The binder covers a helical face of an abortive infection family protein from Clostridium estertheticum, where nonpolar side chains lie among polar ones. Structures and binding outcomes here are all computed predictions, not measurements.

Target: MGQGYVTEEWNKSLLRRGTDPKGAIKMSRTLLETTCKYILDKLQVKYKDDEDLPALYNITSKQLNLSPSQEEIIKQILGGCFSIVQGIGSLRNRISDAHGQGIDKTNPYERHAMLTVNAAGTLATFLLQTFEESKI

Starting binder: SKEIEEMEKLIKELREKGVTDLNELAKEFEKFLKEFGFEVSPGFLMLLAFNFKNHPEYMEDFMKSLIEVLKEQ

The binder meets this face with its third and fourth helices and the loop between them. Each design adds binder mutations to the reference, the best design so far.

Q: What is the predicted consequence of Asn54 to His with Phe62 to Tyr?

A: Essentially unaltered binding, so neither is kept. Position 54, in helix 3, only grazes target Gln129 either way. In helix 4, Tyr62 retains the old ring's contacts with target Leu115 and Asn118 and adds Met114, without evident benefit.

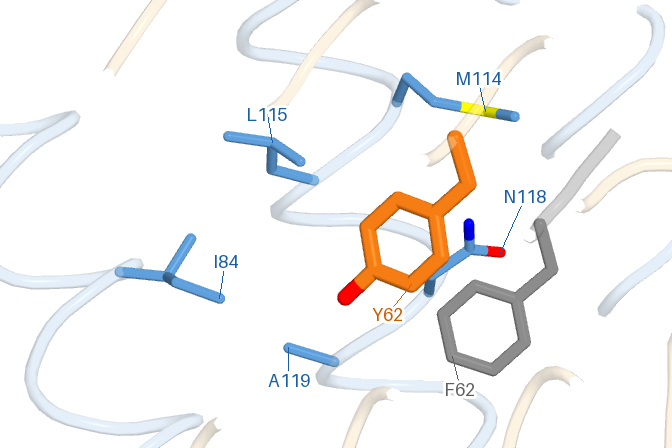
Phe62 to Tyr, old side chain gray and new orange, with target Met114, Leu115 and Asn118 among the blue residues. Dashes in these pictures mark polar contacts in a single prediction; only those that persist from model to model count as bonds in the text.

Q: Does Phe62 to Asn raise predicted binding?

A: It doesn't; binding is flat, and the reference stands. The small amide loses target Leu115 but hydrogen-bonds to Asn118. The pose shifts and binder Met46 reaches target Ile73, so these gains may offset the lost ring.

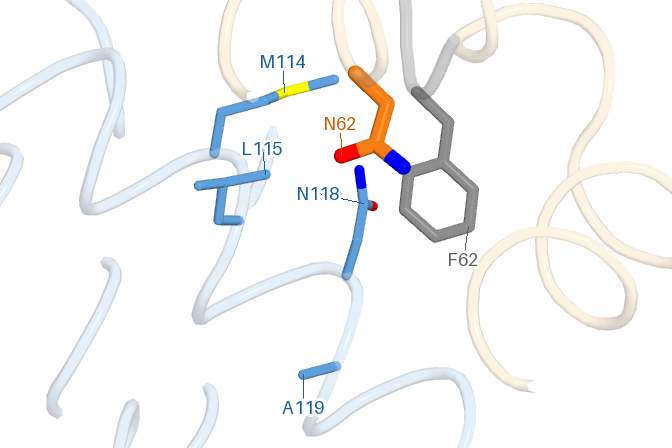
Phe62 to Asn, near target Met114, Leu115, Asn118 and Ala119.

Q: What is the expected outcome of Leu22 to Glu?

A: Probably much improved binding, and this becomes the reference. Position 22, in helix 2, has no steady target contact before or after. Yet the pose shifts, and binder Leu47, Phe50 and Asn51 gain contacts with target Leu123, Gln129 and Thr122, respectively. Replacing a hydrophobic side chain with a charged one presumably acts indirectly, perhaps through how the binder's helices settle.

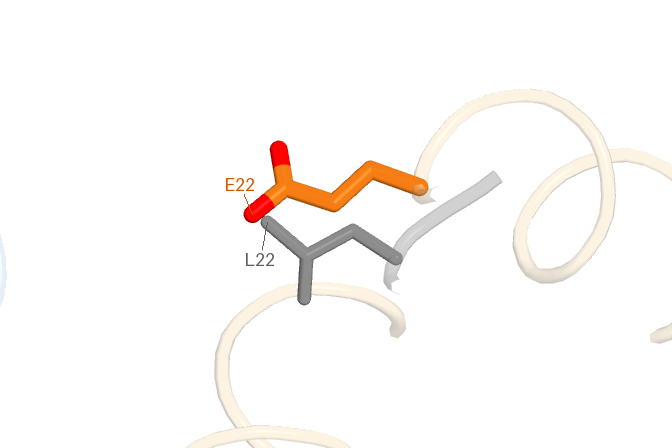
Leu22 to Glu, with no target residue close enough to draw.

Q: How is Phe50 to Gly predicted to affect binding?

A: It greatly reduces it. The helix 3 ring lies against target Thr122, Thr125, Phe126 and Gln129; with glycine, the complex cannot be placed reliably. Glycine probably removes that packing and may also loosen the helix.

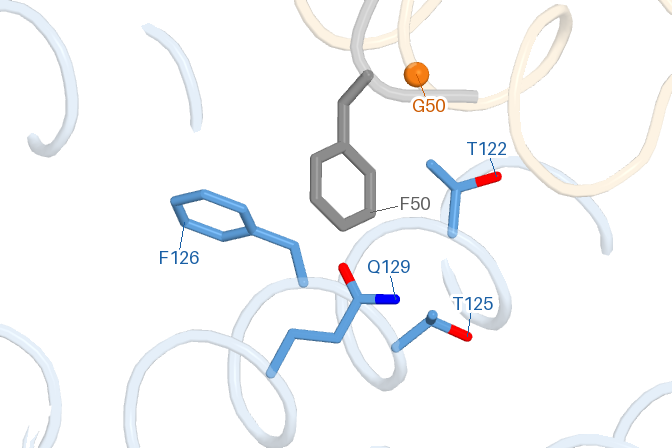
Phe50 to Gly, facing target Thr122, Thr125, Phe126 and Gln129.

Q: Does Phe44 to Tyr with His55 to Val raise predicted binding?

A: It does, and both join Glu22 in the reference. As the pose shifts, the helix 3 ring at 44 trades target Ala119 for Ile77 and Leu115. In the loop, Val55 keeps target Trp10 but loses histidine's contact and hydrogen bond with Thr125. Larger hydrophobic partners may suit the ring, though neither mutation can be credited alone.

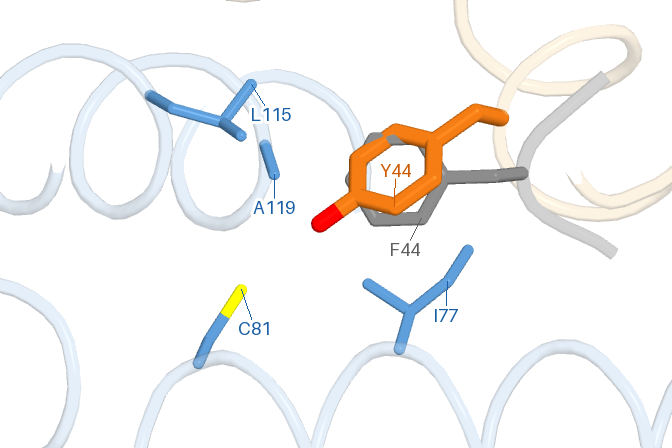
Phe44 to Tyr, near target Ile77, Cys81, Leu115 and Ala119.

Q: What outcome is expected from Glu68 to Asn?

A: Probably much diminished binding, with no dependable pose. Glu68, in helix 4, only brushes target Arg111, so contacts hardly explain this. Lost charge attraction or asparagine's poorer fit to helices could contribute.

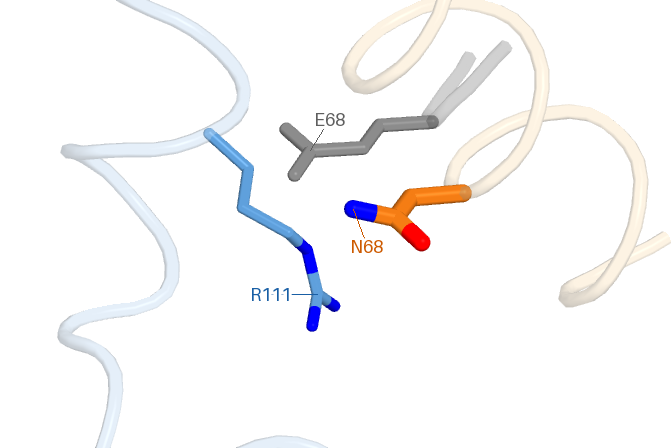
Glu68 to Asn, beside target Arg111.

Q: What do Phe50 to Gln and Phe62 to Val together mean for predicted binding?

A: Sharply reduced binding, and an uncertain complex. In this reference, Phe50 meets target Thr125, Phe126 and Gln129, while Phe62 spans Leu115, Asn118, Ala119 and Thr122. Both broad rings go at once, so their shares of the loss are unknown.

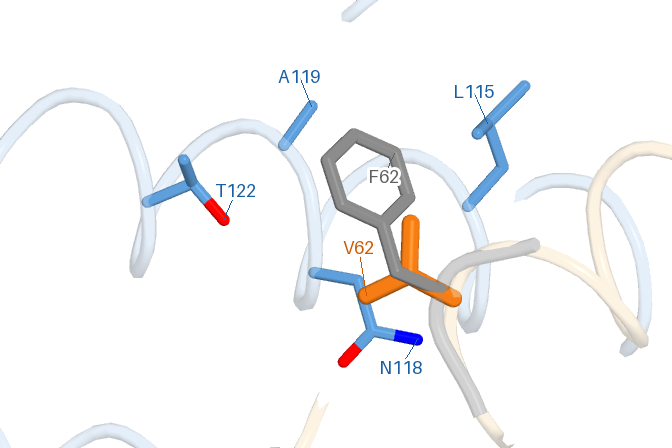
Phe62 to Val, laid onto the earlier design's pose, near target Leu115, Asn118, Ala119 and Thr122.

Q: Is Leu47 to Phe with Glu72 to Met expected to raise binding?

A: No; it lowers it greatly, leaving the pose unresolved. Leu47, in helix 3, nestles among target Ile77, Ala119, Thr122 and Leu123, where a ring may be too bulky. Methionine also cannot form the salt bridge that Glu72, ending helix 4, makes with target Arg111. Either could be responsible.

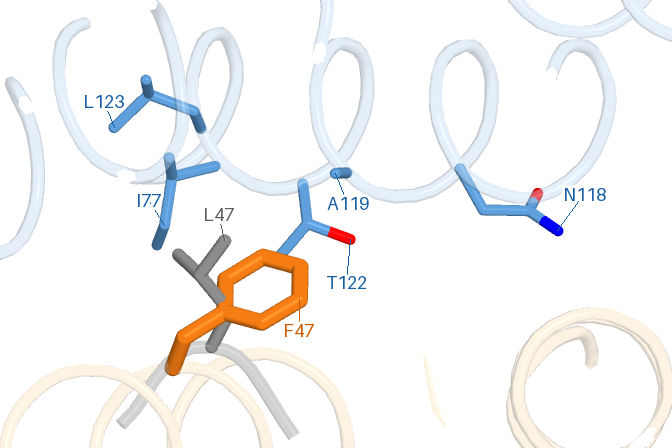
Leu47 to Phe, laid onto the earlier design's pose, near target Ile77, Ala119, Thr122 and Leu123.

Q: What is the expected outcome of Phe50 to Leu with Leu66 to Phe?

A: Probably far weaker binding, as no trustworthy complex emerges. Leucine may cover less of target Thr125, Phe126 and Gln129 than the ring does, while phenylalanine may crowd the spot where Leu66, in helix 4, touches target Leu115. Keeping both positions hydrophobic is apparently not enough.

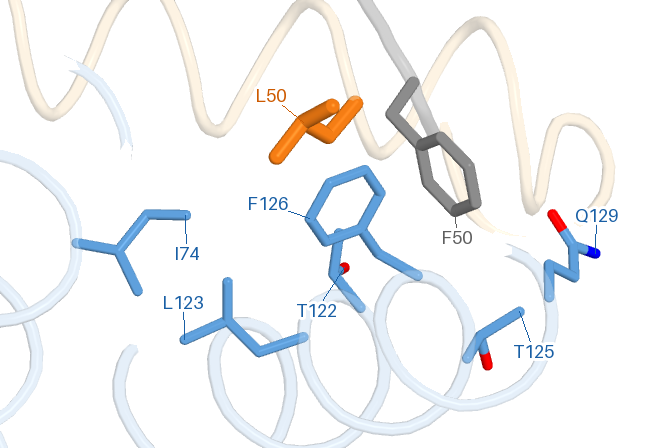
Phe50 to Leu, near target Thr125, Phe126 and Gln129.

Q: What is the predicted consequence of Phe62 to Tyr alone?

A: Greatly reduced binding, without a reliable pose. Tyrosine was tolerated in the starting binder alongside His54, but Phe62 now also reaches target Ala119 and Thr122. This closer seating may leave no room for a hydroxyl. A mutation's effect can depend on the design that receives it.

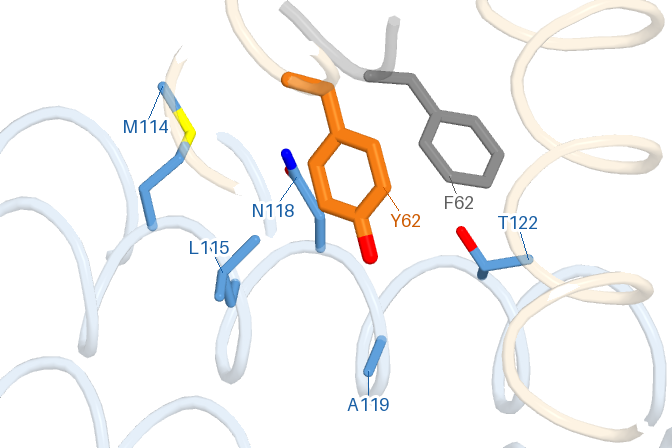
Phe62 to Tyr, near target Leu115, Asn118, Ala119 and Thr122.

Q: Does Tyr44 to Ser with Tyr58 to Leu raise predicted binding?

A: It doesn't; binding falls steeply and the placement becomes uncertain. Serine is probably too short to replace Tyr44 against target Ile77 and Leu115. Tyr58, in helix 4, rests on target Trp10, Asn11 and Leu14 and hydrogen-bonds to Asn11, which leucine's side chain cannot do. The two effects are not separable.

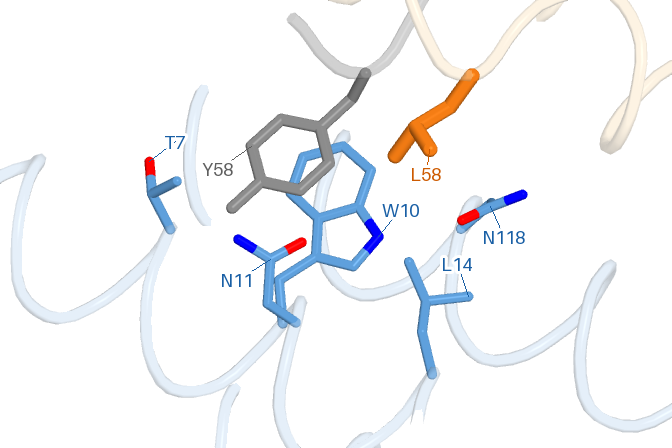
Tyr58 to Leu, near target Trp10, Asn11 and Leu14.

Q: What is expected of Tyr44 to Phe with Val69 to Gln?

A: Probably much diminished binding, with no convincing pose. Val69, in helix 4, sits against target Arg111 and Leu115, where a longer, polar side chain may fit poorly. Phe44 was workable in earlier references, which points toward Gln69, but this design does not isolate it.

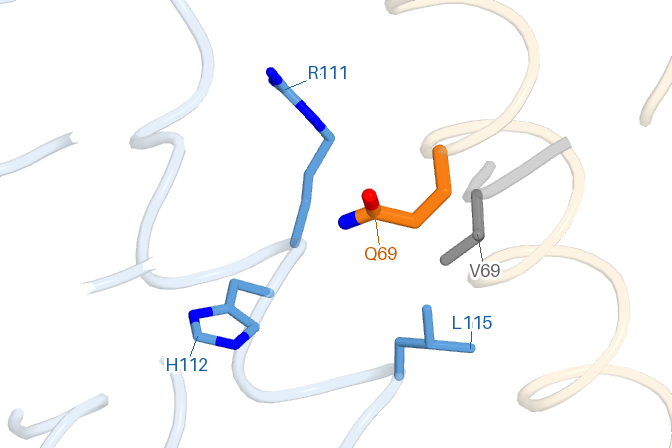
Val69 to Gln, near target Arg111, His112 and Leu115.

Q: How do Phe62 to Ile and Glu68 to Trp affect predicted binding?

A: They reduce it severely, and the complex is left in doubt. Branched isoleucine may not reproduce the flat ring's fit over target Leu115, Asn118, Ala119 and Thr122. Tryptophan meanwhile replaces a negative charge near target Arg111 with bulk. Either may matter.

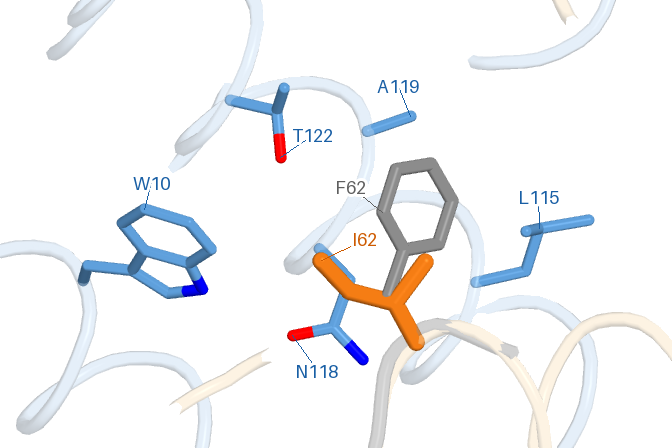
Phe62 to Ile, laid onto the earlier design's pose, near target Leu115, Asn118, Ala119 and Thr122.

Q: Does Leu47 to Trp raise predicted binding?

A: No; it lowers it greatly, and no pose is credible. The space among target Ile77, Ala119, Thr122 and Leu123 seems to accommodate leucine but not a large ring, consistent with the Phe47 design.

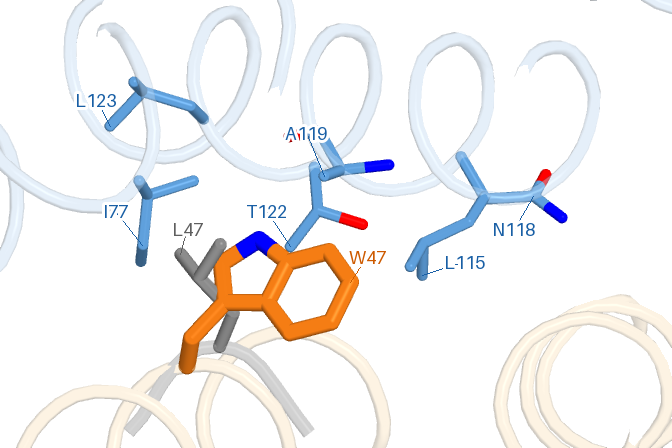
Leu47 to Trp, laid onto the earlier design's pose, near target Ile77, Ala119, Thr122 and Leu123.

Q: What is the expected outcome of Ser65 to Ile?

A: Probably far weaker binding, with the pose undetermined. Ser65, in helix 4, lies against target Met114 and Leu115 and hydrogen-bonds to Asn118. Isoleucine lacks the hydroxyl and may be too large for this close approach, despite the hydrophobic neighbours.

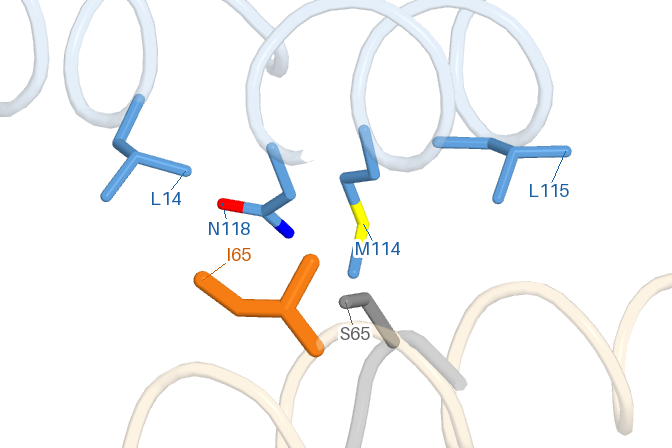
Ser65 to Ile, near target Met114, Leu115 and Asn118.

Q: What is the predicted consequence of Tyr58 to Phe?

A: Greatly reduced binding. The ring keeps target Trp10, Asn11 and Leu14 and adds Thr7, while binder Val55 gains target Thr125. However, the hydrogen bond to Asn11 disappears, suggesting that the hydroxyl matters more than the extra packing.

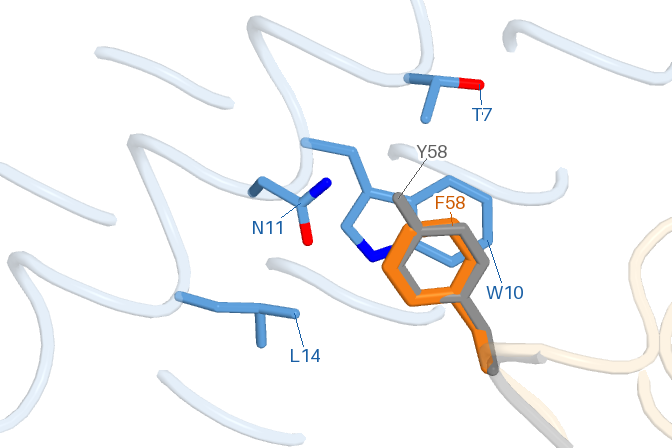
Tyr58 to Phe, near target Thr7, Trp10, Asn11 and Leu14.

The best design overall carries Leu22 to Glu, Phe44 to Tyr and His55 to Val. It is predicted to bind far better than the start, with a confidently modelled interface.

Final binder: SKEIEEMEKLIKELREKGVTDENELAKEFEKFLKEFGFEVSPGYLMLLAFNFKNVPEYMEDFMKSLIEVLKEQ

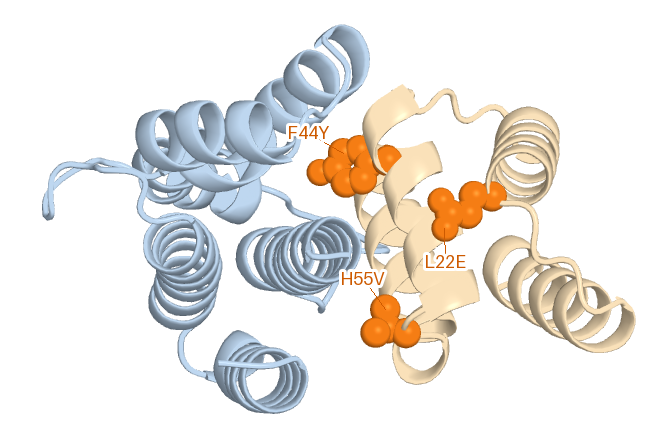
The final complex, target pale blue and binder pale orange, with side chains that differ from the start as orange spheres.

For this target, the predictions favor closely fitted hydrophobic side chains on the binder: leucine at 47 by target Ala119 and Leu123, phenylalanine at 50 by Phe126, and phenylalanine at 62 over Leu115 and Asn118. They also favor hydroxyls that make hydrogen bonds, Tyr58 to target Asn11 and a small Ser65 to Asn118, and glutamates at 68 and 72 near target Arg111. Support for Glu72, Leu66 and Val69, and for Tyr44 with Val55, comes only from paired mutations. Away from the interface, Glu22 is preferred to leucine.

In the final pose, the predictions argue against rings at 47, bulk at 65, removing the ring at 50, adding a hydroxyl at 62 or removing the one at 58.